# Side-chain replacements in a nanobody designed against a bacterial SCP2 domain-containing protein

Target, a bacterial SCP2 domain-containing protein: MSELTARDVIMRMPEAFQPDKAQGVNATIQYSLTGEGGGDWYIVIAEGTCSVHEGRAEKADVTLTMDARDFVDIATGKLDAMKAFMSGKLKVSGNMMLATRLTSFFRMG

Starting nanobody (numbered sequentially, not by an antibody scheme): EVQLQASGGGLVQAGGSLRLSCAASGRTSNIFIMAWFRQAPGKEREFVTAILVRSGGTSYTDSVKGRFTISRDNAKNTVYLEMNSLKPEDTAVYYCATRELDVDRDGRQQVSPFYWGQGTQVTVSS

Modelled complex:
């Protein structure tokens, strides 16, 4: 595949998960991706594991809202997450302290 | 309410250095992130760099990486921007900005809108 989609990226997040970086974390993180290639997925981190689910979680500890292409750019290192947040491209609600740690839970692709 | 005072701008030759400072005063206990933005004539305000107050984590826009360094003096509620190897394209009004982390009565964390300081002019001549 010459072009990476948001679905491609989010479905591979469990493979990139670093359990040692998420010690003691039990949380549900909602991704609300807009625009072309967008959709709703959530990840569940519990007891050193990470799973991904399509759709909207009943309750999320953190909700991340962004354009699907920006999500792919963040995941591939083309766009810095803090820059995206400060520029309004990444909207975050919920547990902000957990949100600042999310990038450390996953190996940068 | 938080108030921001930016200073340290000026005229400098290409290749030169400047140090900007941004002092926060008033209600500062909930400051979550402090940042520098810049606006060149005829352009929109753009992100330059930011520092997370608690962890010290930093981020830089690509065009300034390796040349600019943000730092924070916790005792003075002040951030600094060390600007080295300045280029004419760095010419802009530089703005200090901050956001606060508030906890609502349900215990949920919310991020405030931006608080902006007055800008300080940086002019880099060739």
């Amino acid at each position: 595949m010459s072009e990476l989609t948001a679905r491609d990226v989010i479905m591979r997040m469990p493979e990139a998960f670093q359990p040692d970086k998420a010690q003691g974390v039990n949380a549900t993180i909602q991704y609300s991706l807009t625009g072309e290639g967008g959709g709703d997925w959530y990840i569940v981190i519990a007891e050193g594991t990470c799973s991904v689910h399509e759709g909207r979680a009943e309750k999320a500890d953190v909700t991340l809202t962004m354009d699907a292409r920006d999500f792919v750019d963040i995941a591939t290192g083309k766009l810095d997450a803090m820059k995206a947040f400060m520029s309004g491209k990444l909207k975050v609600s919920g547990n902000m302290m957990l949100a600042t740690r999310l990038t450390s839970f996953f190996r940068m692709g | 309410e938080v108030q921001l005072q930016a200073s340290g701008g000026g005229l400098v030759q290409a290749g030169g250095s400047l140090r900007l400072s941004c002092a926060a005063s008033g209600r500062t206990s909930n400051i979550f992130i402090m940042a520098w933005f810049r606006q060149a004539p005829g352009k929109e305000r753009e992100f330059v760099t930011a520092i997370l107050v608690r962890s010290g984590g930093t981020s830089y826009t690509d065009s300034v990486k390796g040349r600019f360094t943000i730092s924070r003096d916790n005792a003075k509620n002040t951030v600094y921007l060390e600007m080295n190897s300045l280029k004419p394209e760095d010419t802009a009004v530089y703005y200090c900005a901050t956001r606060e982390l508030d906890v609502d009565r349900d215990g949920r964390q919310q991020v405030s809108p931006f608080y902006w300081g007055q800008g300080t002019q940086v002019t880099v001549s060739s």

All structures and binding effects described here, however reasonable they seem, are computed predictions rather than measurements.

Trial 1. R to S at position 105, in CDR3, is predicted to be tolerated, with no clear change. Neither side chain holds a steady contact with the target, although binder Q109 stops packing against target M96. The starting design remains the template, the best design so far and the basis of the next trial.

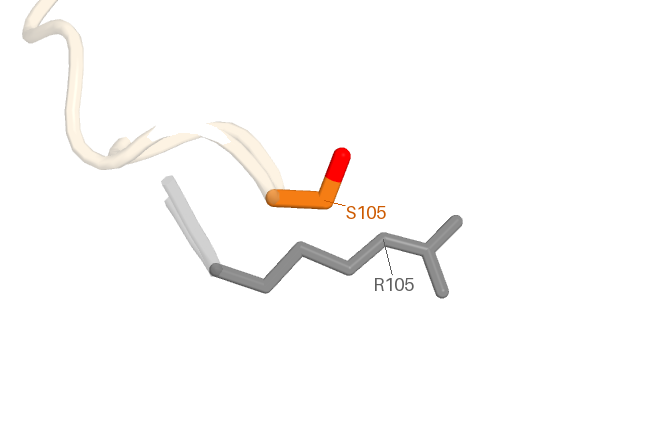
R to S at position 105, with the old side chain gray and the new one orange; target residues, blue when drawn, are out of range here. In every panel, a dashed line is a polar contact in that particular model; some don't hold up in repeat predictions, and the text doesn't count them.

Trial 2. G to S at position 57, in CDR2, leaves predicted binding about the same. Both residues only graze target M82, which suggests room for a small side chain but little to gain from it. The template is unchanged.

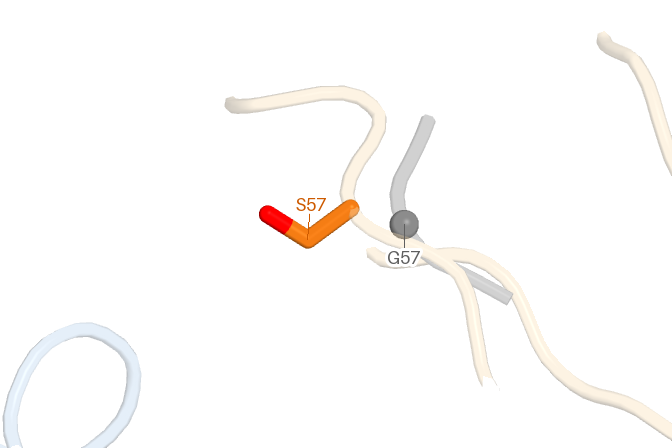
G to S at position 57, with no target residue near enough to draw.

Trial 3. With Q to K at position 109, in CDR3, the nanobody is predicted to bind far better. Glutamine lies against target M96 and hydrogen-bonds to its backbone, whereas the longer lysine bonds to target T65 in a shifted pose. Binder A35, L101 and D102 gain packing against target M86, V92 and K91, respectively, while binder A50, T61 and V111 lose contacts with target M82, K83 and F85. The benefit may come from this wider rearrangement as much as from the new bond. This variant becomes the template.

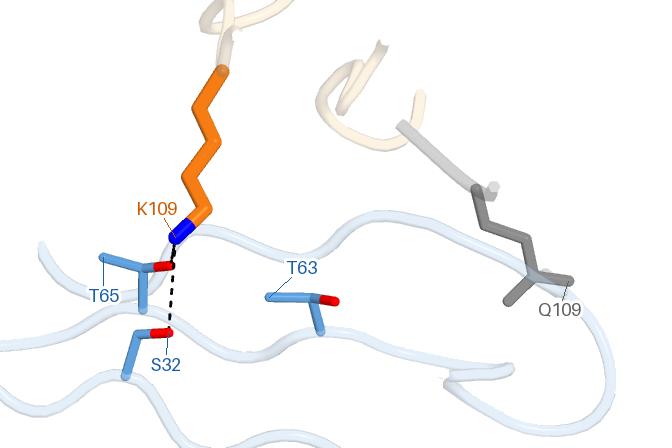
Q to K at position 109 near target S32, T63 and T65, with the old binder overlaid on the new pose.

Trial 4. I to V at position 33, in CDR1, gives a far poorer predicted binder. Isoleucine spans target M82, F85 and M86, but valine, one carbon smaller, reaches only M86 and probably underfills this hydrophobic patch. The pose shifts, and although binder A50 regains target M82, binder L101 and D102 lose contacts with target V92 and K91. I33 is kept.

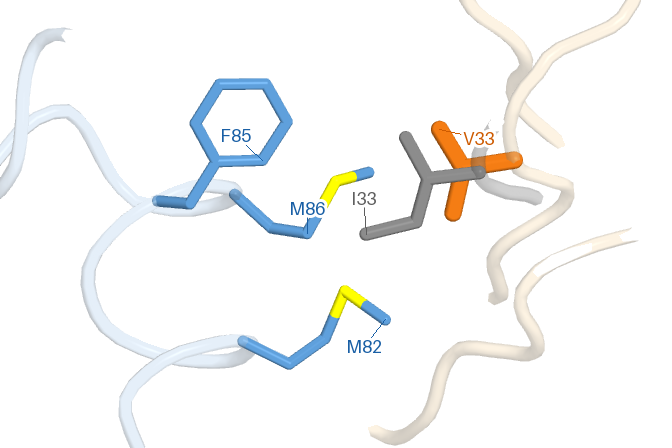
I to V at position 33, beside target M82, F85 and M86.

Trial 5. L to P at position 52, in CDR2, is predicted to be severely damaging. Leucine rests against target M82, whereas the proline variant cannot be placed reliably on the target. Proline has less reach and restricts the backbone, either of which could be responsible. The template retains L52.

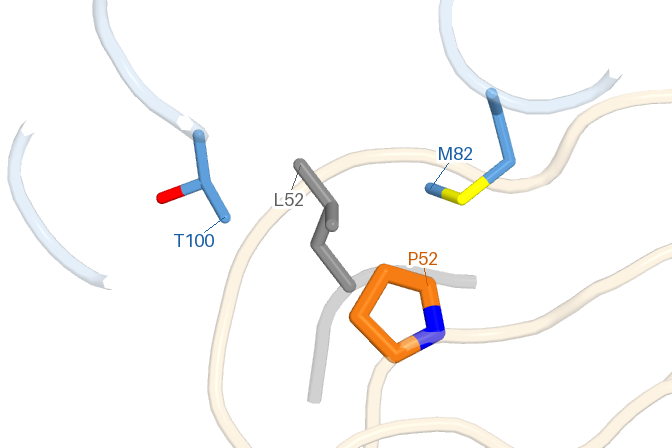
L to P at position 52, with target M82 and T100.

Trial 6. I to W at position 51, in CDR2, comes out far behind in the prediction. Isoleucine only brushes target M82, yet with tryptophan no dependable binding pose emerges. So slight a contact does not explain the result; the bulky ring may instead disturb the nanobody's own packing. The replacement is dropped.

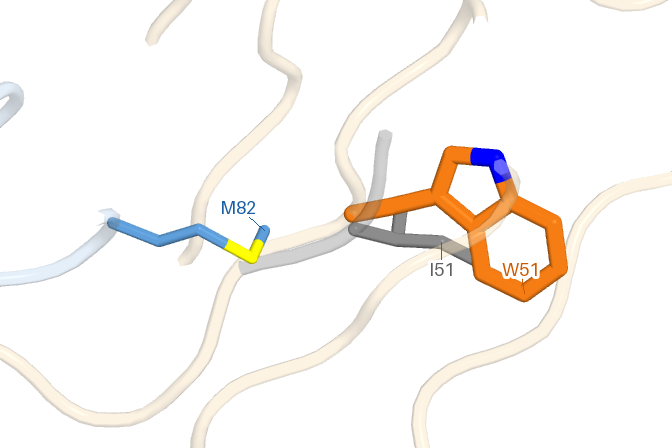
I to W at position 51 near target M82, with the variant overlaid on the template's pose.

Trial 7. E to W at position 100, in CDR3, greatly underperforms in silico. Glutamate makes marginal contact with target F85, and tryptophan finds no stable partner. Binder V111 gains packing against target F85 and M96, but binder L101 leaves target V92, and binder D102 loses both its packing against target K91 and its backbone hydrogen bond with V92. The harm therefore seems indirect, passed along the loop. E100 stays.

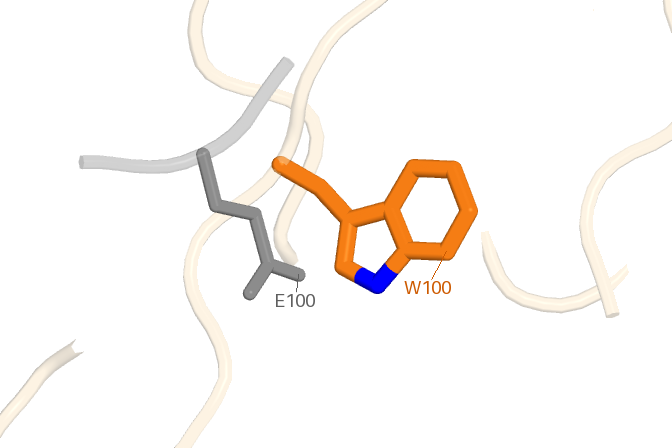
E to W at position 100, with no target residue in range.

Trial 8. With I to L at position 33, the design is predicted to bind far worse. Isoleucine's packing against target M82, F85 and M86 gives way to a complex too uncertain to interpret. Since leucine is an equally large hydrophobic residue, branching appears to matter here as well as size. I33 is again kept.

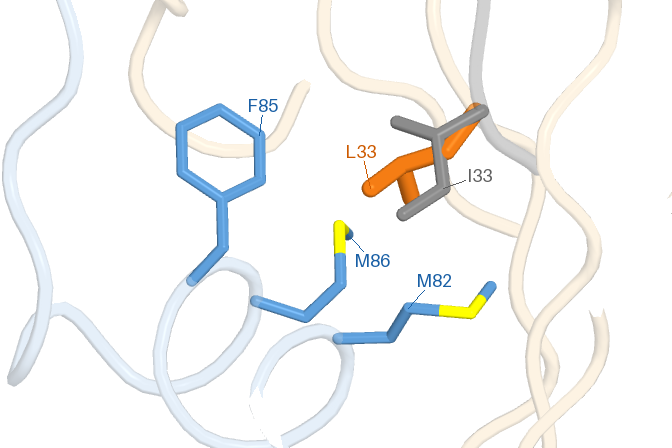
I to L at position 33 near target M82, F85 and M86, with the variant overlaid on the template's pose.

Trial 9. L to H at position 101, in CDR3, comes out about level in the prediction. Leucine contacts target V92 and M96, while histidine keeps only M96, and binder F32 loses target T100. The ring apparently supplies enough surface against the methionine to stand in for leucine. The template keeps L101.

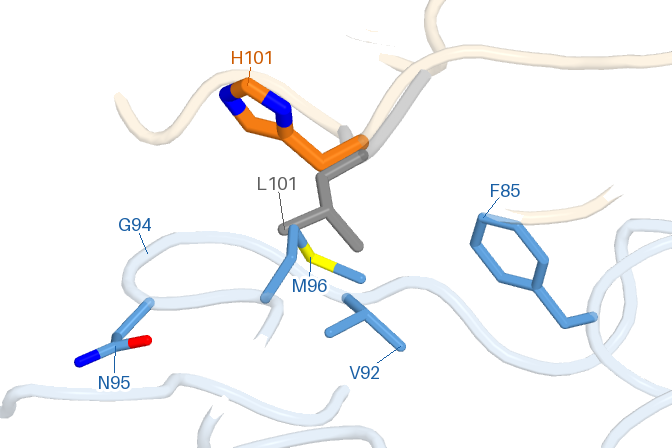
L to H at position 101, among target F85, V92, G94, N95 and M96.

Trial 10. E to T at position 100 yields a much poorer predicted binder. Threonine lacks glutamate's faint contact with target F85, and binder F32, L101 and D102 lose their packing against target T100, V92 and K91. A large and a small replacement both loosen the neighboring residues, so glutamate may help to shape CDR3. It is retained.

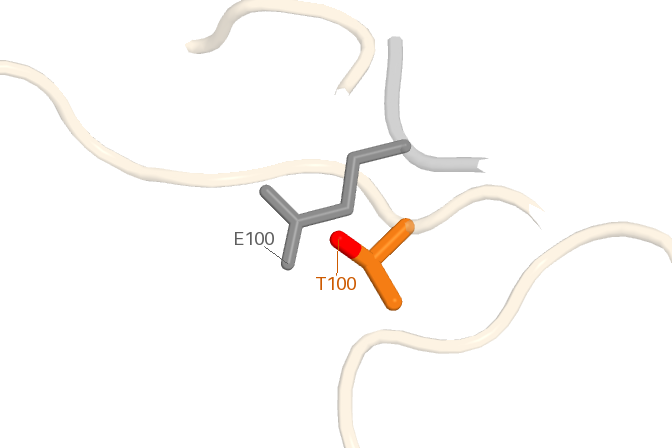
E to T at position 100, with the old binder overlaid on the new pose and no target residue in range.

Trial 11. F to V at position 114, in CDR3, is predicted to be advantageous. Phenylalanine packs against target M86, which valine scarcely reaches, and binder F47 also loses M86. In exchange, binder A50 meets target M82, and binder R99 hydrogen-bonds to the backbone of target L90. The smaller side chain may let other parts of the interface settle closer. V114 joins the template.

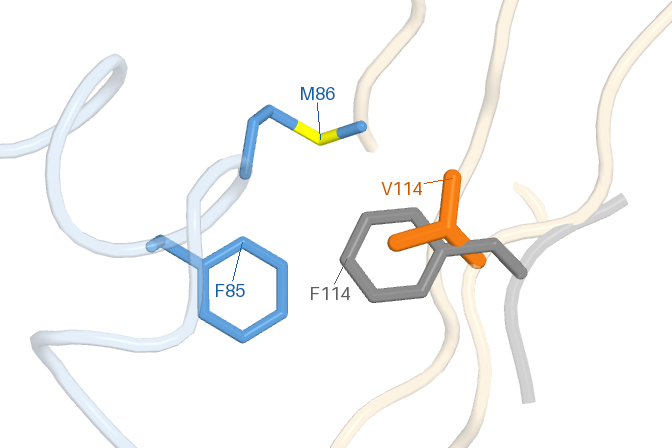
F to V at position 114, beside target F85 and M86.

Trial 12. D to P at position 102, in CDR3, underperforms in silico. Aspartate lies against target K91 and V92 and pairs backbone to backbone with V92. Proline, which has no backbone NH to donate, keeps no steady contact. Binder R99 also loses its bond to target L90, and new packing of binder L52 against target T100 apparently does not compensate. The template is unchanged.

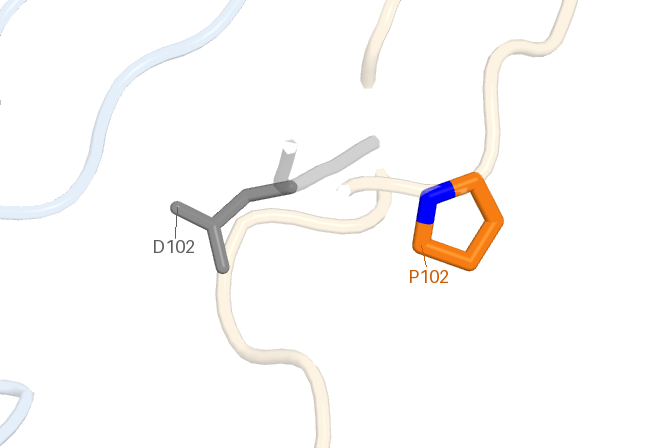
D to P at position 102, with the old binder overlaid on the new pose and no target residue nearby.

Trial 13. I to V at position 33, now in the template carrying V114, comes out behind in the prediction. Valine again holds target M86 but not M82 or F85. In the shifted pose, CDR3 loses contacts with target L90, K91 and V92, while binder F47, L52 and K109 gain contacts with target M86, T100 and G94. Isoleucine, favored in both backgrounds, stays.

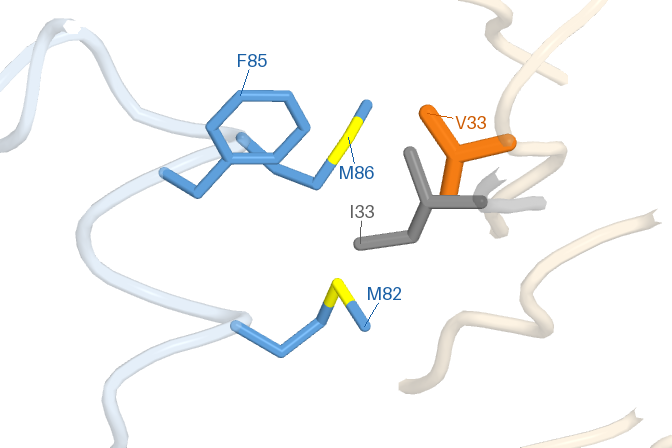
I to V at position 33, with target M82, F85 and M86.

Trial 14. Two CDR3 replacements, D to Y at position 102 and V to P at position 111, together outperform the template in silico. Tyrosine gives up aspartate's contacts with target K91 and V92 and forms no steady ones, while binder residue 111 moves from target K91 to F85, an aromatic partner suited to proline's ring. As the pose shifts, binder K109 pairs backbones with target G94, and binder L52 and V114 pack against target T100 and M86. Binder A50, R99 and L101 lose contacts with target M82, L90 and V92. Neither replacement can be credited alone, and both are carried forward.

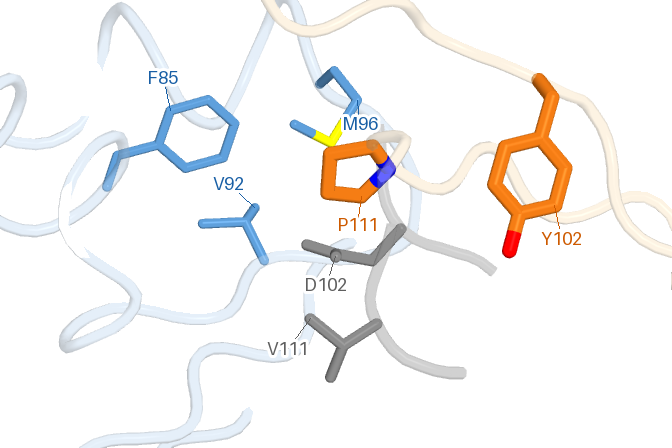
D to Y at position 102 and V to P at position 111 near target F85, V92 and M96, with the old binder overlaid on the new pose.

Trial 15. S to H at position 59, in CDR2, is predicted to be highly damaging. Both residues lie against target M82, but only serine hydrogen-bonds to target D80, and with histidine binder V114 loses target M86. A short hydroxyl probably meets the carboxylate at a geometry the larger ring cannot match. S59 remains.

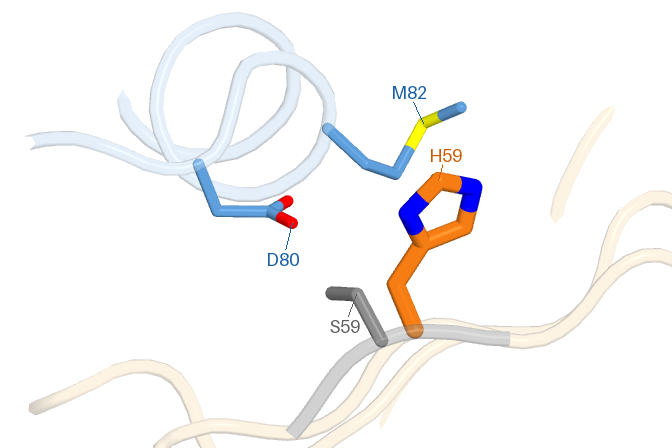
S to H at position 59, next to target D80 and M82.

Trial 16. K to E at position 109 produces a better predicted binder. Glutamate preserves the backbone pairing with target G94 and adds packing against target M96 and a hydrogen bond to its backbone. Binder R108 also gains a bond to the backbone of target S93 and packs against G94. Like the original glutamine, glutamate has a side chain that can accept a bond from a backbone NH, which lysine's cannot. Lysine's earlier advantage came in a different pose, so the preference probably depends on how the loop sits. E109 enters the template.

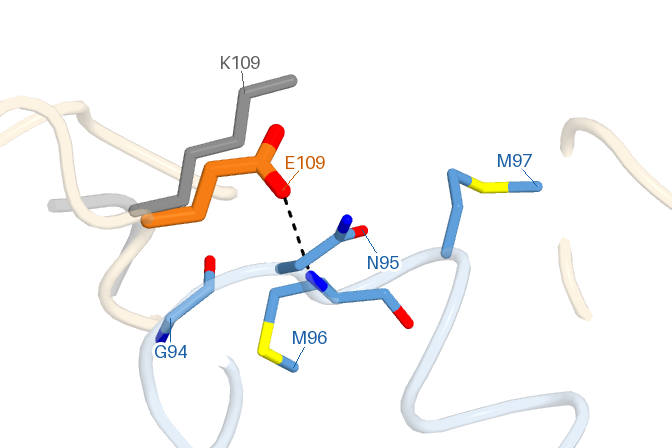
K to E at position 109, alongside target G94, N95, M96 and M97.

Trial 17. With P to R at position 111, the nanobody is predicted to bind far worse. Proline sits against target F85, whereas arginine makes no lasting contact. Binder R108 loses its hydrogen bonds to target A60 and T63, and binder F32 leaves target T100, although binder R99, L101 and Y102 gain contacts with target M86, V92 and K91. A long, charged side chain probably suits this nonpolar spot poorly and may unsettle the loop. P111 is kept.

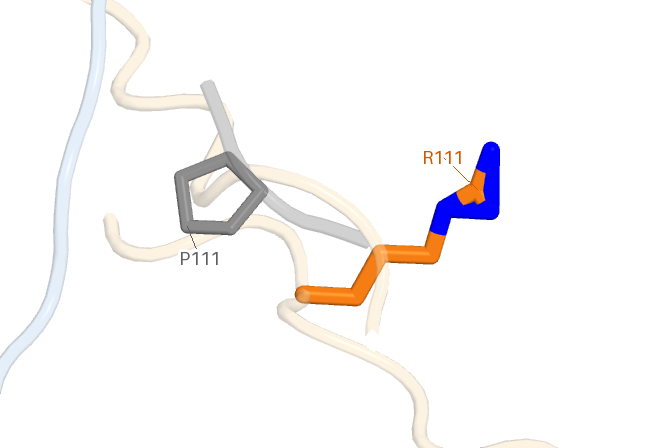
P to R at position 111, with the old binder overlaid on the new pose and no target residue in range.

The best design overall carries D to Y at position 102, Q to E at position 109, V to P at position 111 and F to V at position 114, all in CDR3. It is predicted to bind far better than the starting nanobody, and its interface is modeled with confidence.

Final nanobody: EVQLQASGGGLVQAGGSLRLSCAASGRTSNIFIMAWFRQAPGKEREFVTAILVRSGGTSYTDSVKGRFTISRDNAKNTVYLEMNSLKPEDTAVYYCATRELYVDRDGREQPSPVYWGQGTQVTVSS

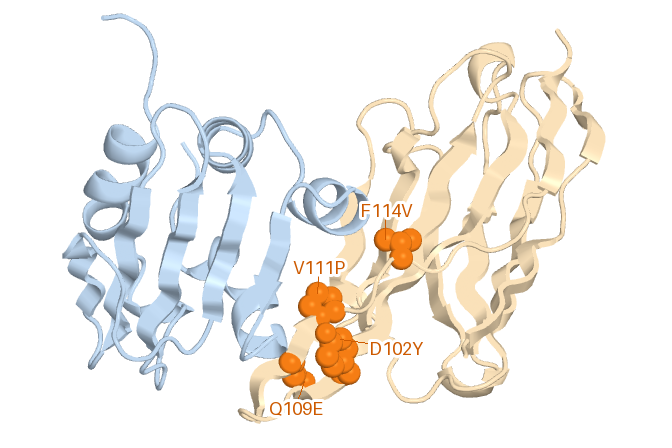
The final complex, with the target pale blue, the binder pale orange and the side chains that differ from the start as orange spheres.

The predictions favor a binder that covers target M82, F85, M86 and M96 with well-fitted nonpolar side chains. These include isoleucine at binder position 33, leucine at 52, valine rather than phenylalanine at 114, and proline at 111, introduced together with Y102. Position 101 accepts leucine or histidine. Binder F32, A35, F37 and R99 also contact this surface, but are not varied.

Around that patch, the predictions favor a small hydrogen-bond donor at binder position 59 for target D80 and, in the final pose, glutamate at 109 for the backbone of target M96, with binder R108 bonding to target A60, T63 and S93. They argue against shortening or rebranching binder I33, adding bulk at 51 or 59, placing proline at 52 or 102, and putting arginine at 111. They also disfavor exchanging binder E100 for tryptophan or threonine, even though it hardly meets the target.